A binder for this site on the MarR family transcriptional regulator from Ignisphaera aggregans faced a mixed chemical problem. It had to cover hydrophobic side chains on a largely helical surface while accommodating the charged and polar groups scattered among them.

The target sequence was: MFIRRKLQLVILNYIKGKGKTTDKELFEIIRKEHELSYQQFISLLMALEIEGFIELHYSKDSIIIVPKTQHRYASE

The starting binder, a nanobody, was: QVQLQESGGGLVQAGGSLRLSCAGSGRTSSIGLMAWFRQAPGKEREFVSSIDLDDGYIVYRDSVKGRFTIARDNAANAVYLQMNSLKPEDTAVYYCAAALRNIPRMYWGQGTQVTVSS

In silico complex, binder last:
């Protein structure tokens, strides 16, 4: 739970500045600073999509990851 | 490159209040999110609250909602945690954490002890 929550915060905070990216590009960046498997990484992305923080768009060779700015809304 | 220092911990009776502060130093302009975690003896460190420093989005763990408030200090890279209606279950070392925007790295403070007695 601690490791998963930490990684979710790190990923979301990184993506907001990066913008659209791919699973391969993001995974390589994240694993330089954190120990995780690709399966764990994909699990974190799917959870973030379910919670409404990102969109995942599947292609033949990659997953396109798009941050959702509307989830970070005007009430802030 | 970023150092975090917590303050404000201590001993308090149940029902009381404490305010924790976290001050960042170093390359603080690259911090995009700040958070509080806590660790009770013999337990895993757990998430308490976070605030996104760009859009102000705030998250709380369910068990502290309505009792704890995270907010920025007047410096953009400092935060506090106002803890009200404290319970013995809130006893833990509280850690400040900061996530960078441009590198997926998290920095941690040394922790501050909060002890809530019956």
């Amino acid at each position: 739970m601690f490791i998963r929550r930490k990684l979710q915060l790190v990923i979301l905070n990184y993506i907001k500045g990066k913008g659209k990216t791919t699973d391969k590009e993001l995974f390589e960046i994240i694993r330089k600073e954190h120990e995780l498997s690709y399966q764990q990484f994909i699990s974190l992305l799917m959870a973030l999509e379910i919670e409404g923080f990102i969109e995942l768009h599947y292609s033949k060779d990659s997953i396109i990851i798009v941050p959702k700015t509307q989830h970070r809304y005007a009430s802030e | 490159q970023v150092q975090l220092q917590e303050s404000g911990g201590g001993l308090v009776q149940a029902g009381g209040s404490l305010r924790l502060s976290c001050a960042g130093s170093g390359r603080t302009s690259s911090i995009g999110l700040m958070a509080w975690f806590r660790q009770a003896p013999g337990k895993e460190r757990e998430f308490v609250s976070s605030i996104d420093l760009d859009d102000g989005y705030i998250v709380y763990r369910d068990s502290v909602k309505g009792r704890f408030t995270i907010a920025r200090d007047n410096a953009a890279n400092a935060v506090y945690l106002q803890m009200n209606s404290l319970k013995p279950e809130d006893t833990a070392v509280y850690y400040c954490a900061a996530a960078l925007r441009n590198i997926p790295r998290m920095y941690w403070g040394q922790g501050t002890q909060v002890t809530v007695s019956s």

Residues are numbered sequentially along each chain, not by an antibody scheme. All structures and outcomes here were computed, and none was measured experimentally.

Initially, the binder's framework residues F37, F47 and W108 covered a patch formed by target F2, R5, K6 and L9. CDR3 lay across target N13, Y14 and E33, while CDR1 and CDR2 met target K16.

## Mutant 1: S50V

S50V was predicted to weaken binding greatly. Binder S50, in CDR2, had only grazed target L9, yet with valine the complex could not be modelled reliably. So light a contact did not explain so large a loss, and the starting design remained the running best.

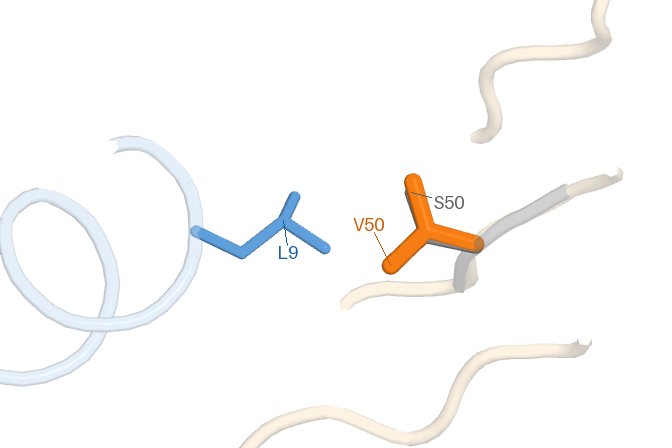
S50V near target L9, laid onto the earlier pose, with the old side chain gray, the new one orange and target residues blue. These views use one predicted model apiece and draw its polar contacts as dashes; some don't hold up in repeat predictions, and the text doesn't count them.

## Mutant 2: S50A

With S50A, the binder was expected to bind far less readily. Again, no dependable arrangement of the complex emerged. Alanine is smaller than serine, so crowding could not account for both mutants. Both removed the hydroxyl, which may have supported the binder's own structure. Serine stayed.

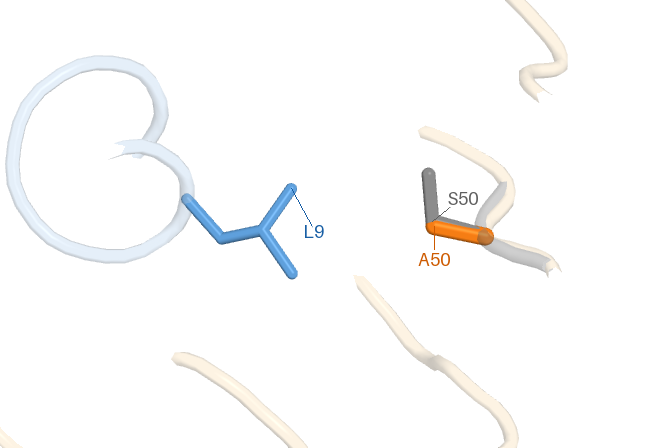
S50A near target L9, laid onto the earlier pose.

## Mutant 3: G32E

When G32E was applied, predicted binding went down. The backbone of G32, in CDR1, had hydrogen-bonded to target K16. Glutamate might seem a natural partner for that lysine, but the binder docked differently and E32 lay against target Q39 instead. The longer, charged side chain perhaps did not fit the original arrangement, and it was dropped.

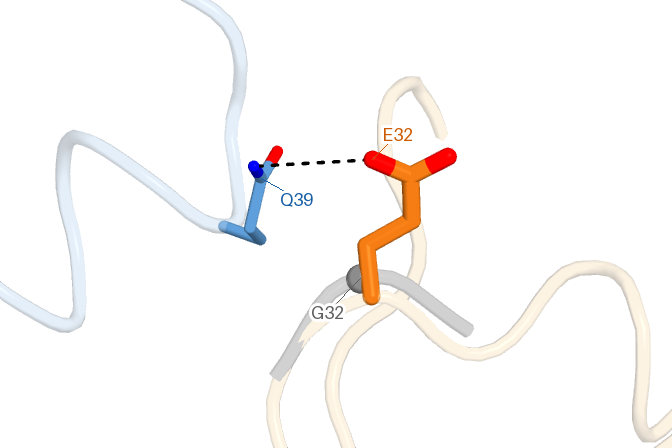
G32E near target Q39, with the old binder laid onto the new pose.

## Mutant 4: S30L

The computed verdict on S30L was that it stabilized binding. Neither serine nor leucine at this CDR1 position kept a lasting contact with the target, so the interface offered no direct explanation. An effect on the loop's shape was one possibility. This mutant became the running best.

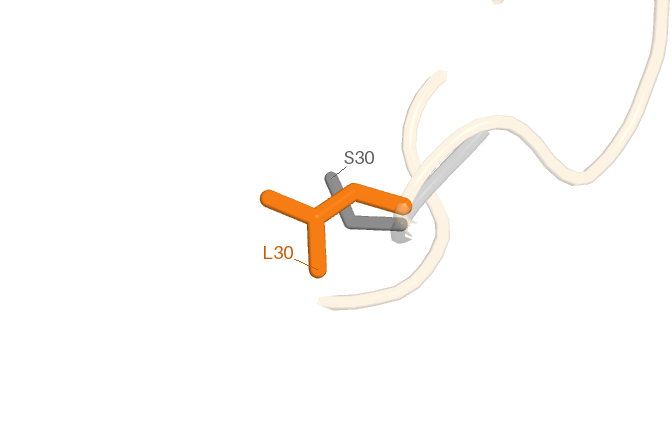
S30L, with no target residue close enough to be drawn.

## Mutant 5: D52G

Carrying D52G, the binder formed a predicted interaction that about matched that of the running best. The salt bridge from this CDR2 aspartate to target K16 disappeared, and the binder shifted to a pose in which G52 brushed target Q39. Because the pose changed, the tie said little about the bridge's value in the original one. D52 was retained.

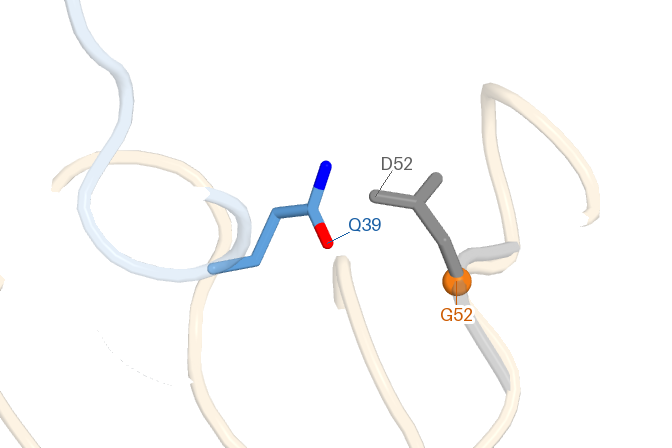
D52G near target Q39, with the old binder laid onto the new pose.

## Mutant 6: L100Y

Against the running best, L100Y lost on predicted affinity. This CDR3 residue hydrogen-bonded to target N13 through its backbone both before and after the substitution. With that contact unchanged, the cause was unclear, although the ring may have suited the loop poorly. Leucine stayed.

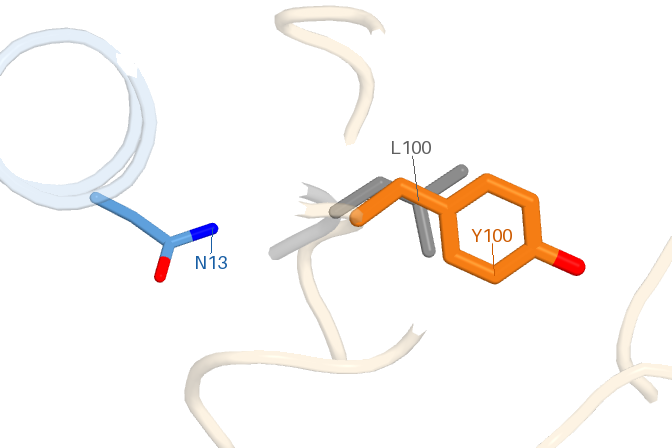
L100Y beside target N13.

## Mutant 7: G32S and I103S

Together, G32S and I103S improved predicted binding. In CDR1, S32 kept the backbone hydrogen bond to target K16 and added a hydrogen bond to target N13, whose amide is a good partner for a small polar residue. In CDR3, I103 had rested against target E33, whereas S103 only skimmed target N13 and Y14.

Binder R105 now lay against E33, and binder A99 lost its backbone hydrogen bond to N13. Neither substitution was tried alone, so the gain belonged to the pair, and both entered the running best.

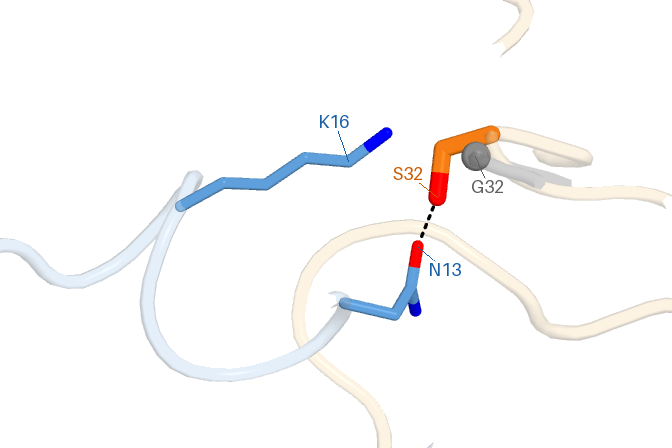
G32S beside target N13 and K16.

## Mutant 8: D54Y

With D54Y, the binder was expected to bind more readily. This CDR2 position gave up a salt bridge with target K16 and set an aromatic ring against target Y73. Neighbouring binder D55 took up a bridge to K16, while binder S32 lost its backbone bond to that lysine.

The loop thus appeared to have an acid to spare, which let it gain aromatic contact while still pairing the charge. The mutant became the running best.

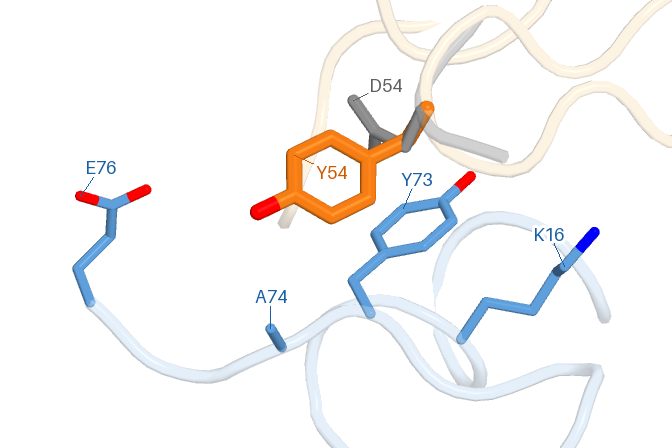
D54Y among target K16, Y73, A74 and E76.

## Mutant 9: N102Y

When N102Y was applied, predicted binding stayed about flat. N102, in CDR3, had made glancing contact with target Y14, G17 and K18, and tyrosine settled more fully against the last two. Extra contact at this apparently peripheral spot brought no clear benefit, so asparagine stayed.

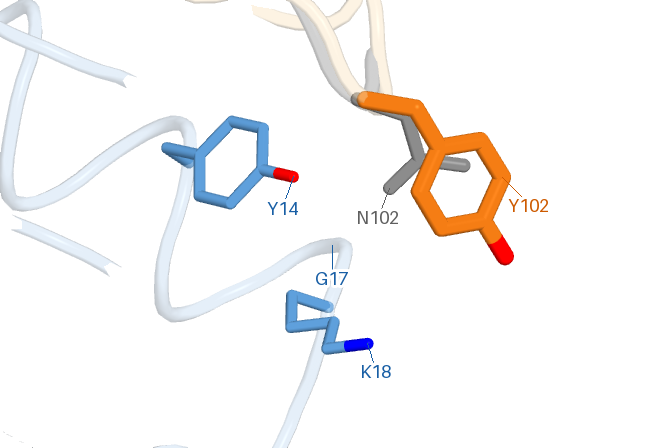
N102Y near target Y14, G17 and K18.

## Mutant 10: L100Q

L100Q was computed to be roughly neutral for binding. The backbone bond to target N13 persisted, although binder M106 lost contact with target L9. Glutamine is polar but close to leucine in size, suggesting that hydrophobicity was not essential here. The running best was unchanged.

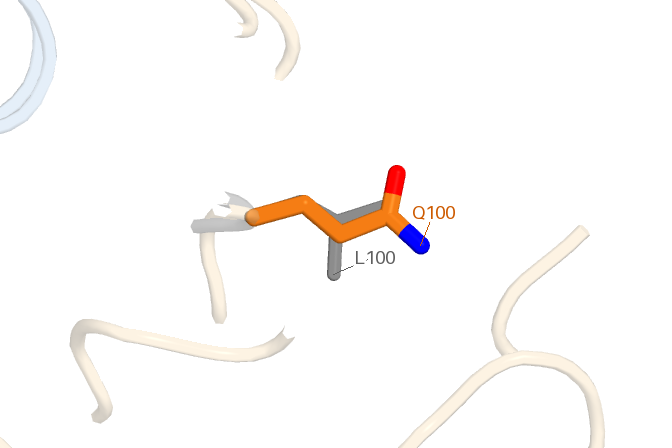
L100Q, with no target residue close enough to be drawn.

## Mutant 11: S32W

Carrying S32W, the binder formed a predicted interaction far weaker than that of the running best. Serine had hydrogen-bonded to target N13 and nestled against target Y73, but tryptophan left the binder without a credible placement. Together with G32E, this suggested a space suited only to small residues. S32 was kept.

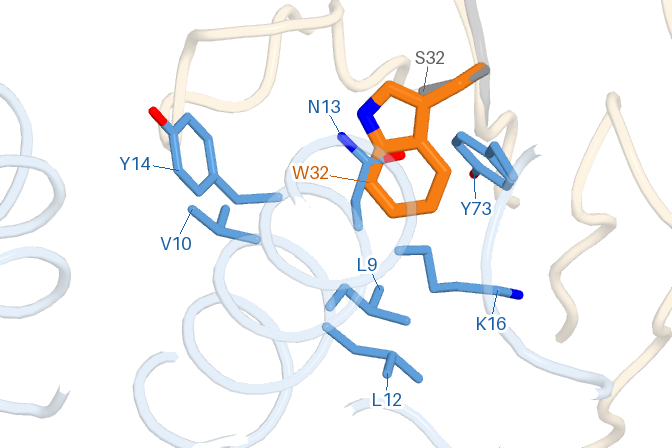
S32W laid onto the earlier pose, among target residues including N13, K16 and Y73.

## Mutant 12: N102S

Against the running best, N102S roughly tied on predicted affinity. Serine replaced asparagine's light contacts with a hydrogen bond to the backbone of target G17, while binder M106 lost contact with target L9. An exposed hydrogen bond often gains little because it merely replaces one to water, which may have applied here. The substitution was not kept.

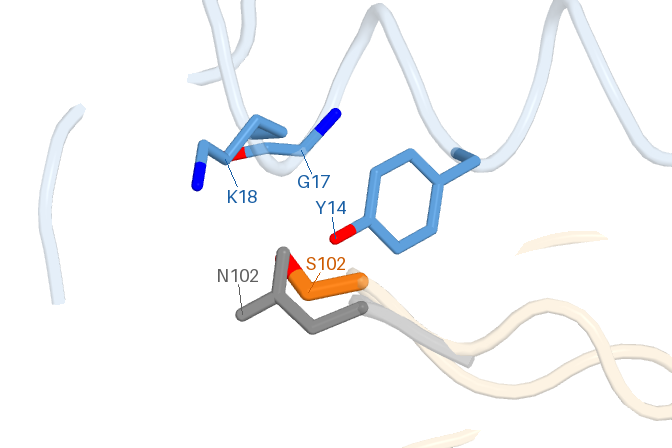
N102S near target Y14, G17 and K18.

## Mutant 13: L100A

L100A weakened predicted binding. Once more the backbone bond to target N13 survived, so the contacts did not explain the loss. With tyrosine also unfavorable and glutamine tolerated, the loop seemed to prefer a medium-sized side chain. Leucine remained.

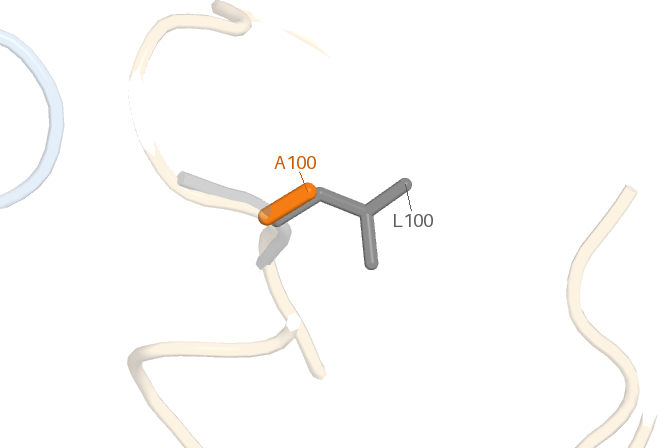
L100A, with no target residue close enough to be drawn.

## Mutant 14: L100S and N102Y

With L100S and N102Y, the binder was expected to bind less readily. S100 kept the backbone bond to target N13, Y102 only grazed target Y14, and binder M106 lost contact with target L9. Since N102Y alone had been neutral, suspicion fell on the short serine, in keeping with L100A, although a joint effect was possible. Neither was carried forward.

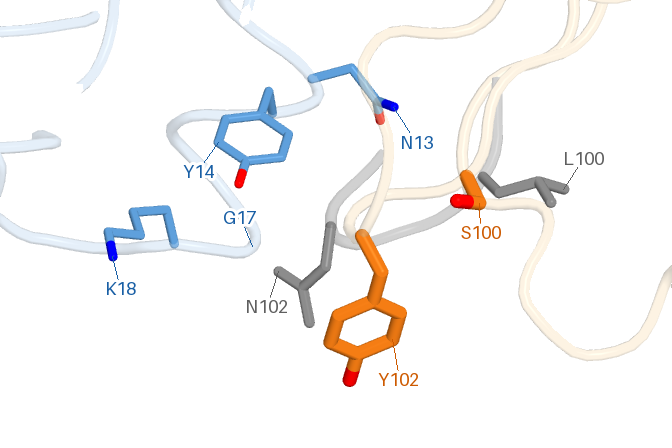
L100S and N102Y near target N13, Y14, G17 and K18.

## Mutant 15: R105M

When R105M was applied, predicted binding held about level. Methionine lay against target E33 as this CDR3 arginine had, though binder P104 lost contact with target Y14. R105 had formed a salt bridge with E33 in the starting design, but its charge now seemed dispensable. Lacking an advantage, methionine was not adopted.

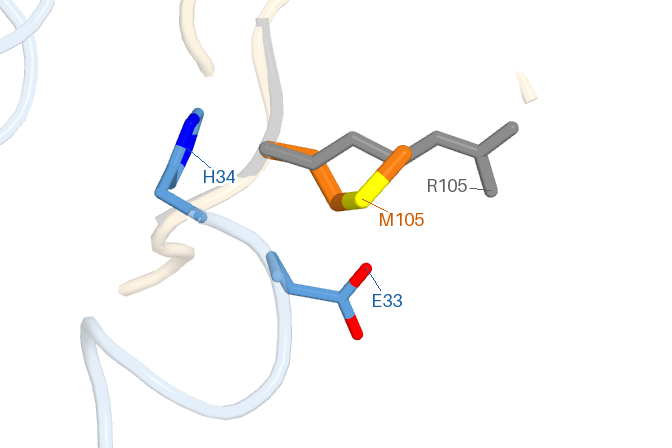
R105M beside target E33 and H34.

## Mutant 16: R105Y

R105Y was computed to be strongly destabilizing for binding. Tyrosine kept only a marginal contact with target E33. Lost charge was an unlikely cause, since methionine had been tolerated. More plausibly, the rigid ring could not lie along the glutamate as a flexible chain could. Arginine stayed.

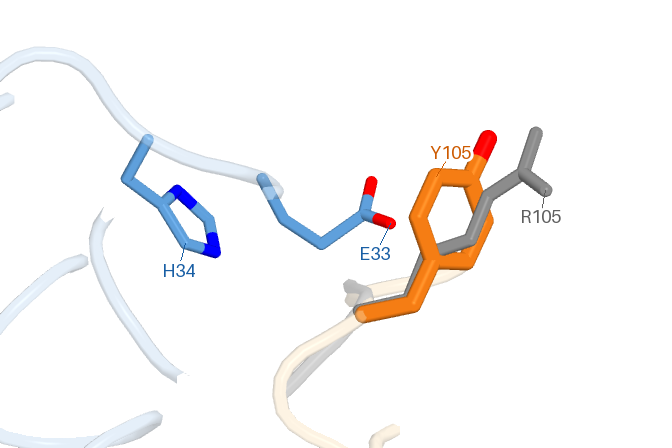
R105Y beside target E33 and H34.

## Mutant 17: R105K

Carrying R105K, the binder formed a predicted interaction on a par with that of the running best. Lysine preserved the contact with target E33, supporting the inference that a long, flexible side chain suited this position. The running best again stood.

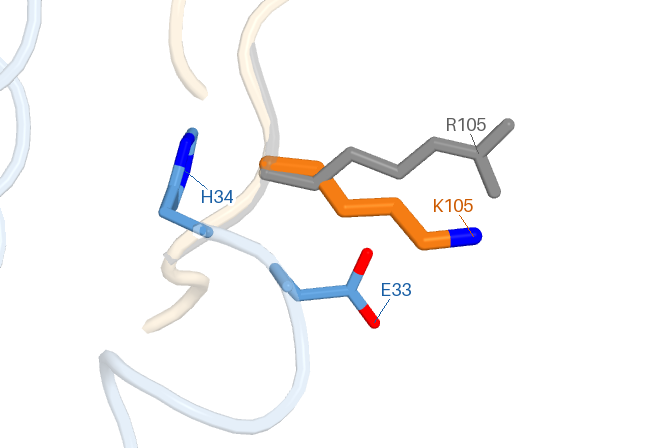
R105K beside target E33 and H34.

## The final design

The best design overall was mutant 8, which carried S30L, G32S, D54Y and I103S. Its interface was modelled with confidence, and its predicted binding was far better than that of the start.

Its sequence was: QVQLQESGGGLVQAGGSLRLSCAGSGRTSLISLMAWFRQAPGKEREFVSSIDLYDGYIVYRDSVKGRFTIARDNAANAVYLQMNSLKPEDTAVYYCAAALRNSPRMYWGQGTQVTVSS

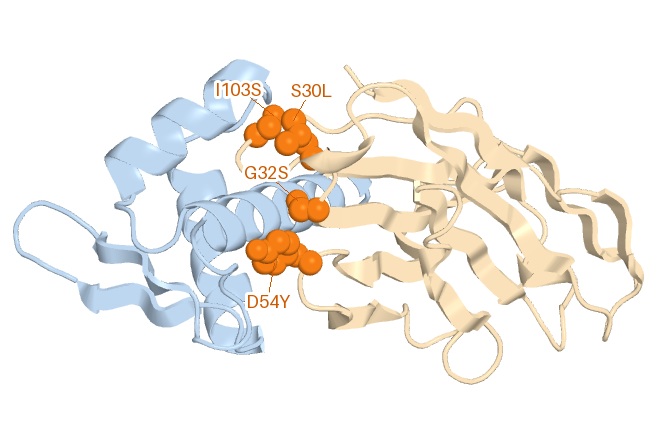
The final complex, with the target pale blue, the binder pale orange and the side chains that differ from the start as orange spheres.

## What this target wanted

The modelled interface rested on aromatic and hydrophobic binder residues. F37, F47, W108, L33 and M106 covered the patch around target F2 and L9, while P104 sat against target Y14, I29, I30 and E33. Binder R101 reached target Y73, A74 and E76. None of these binder positions was varied, so their importance was inferred from contacts alone.

The predictions favored acids at binder positions 52 and 55 facing target K16, with tyrosine at 54 against target Y73. They favored a small residue at 32, where serine bonded to target N13, although its benefit was seen only together with S103. Leucine at 30 and serine at 50 were preferred for reasons the contacts did not reveal.

In CDR3, the predictions favored a medium-sized residue at 100, its backbone bonded to target N13, and a long, flexible one at 105 along target E33. Position 102 accepted both small and large replacements without gain. The choices to avoid were valine or alanine at 50, glutamate or tryptophan at 32, very short side chains or tyrosine at 100, and tyrosine at 105.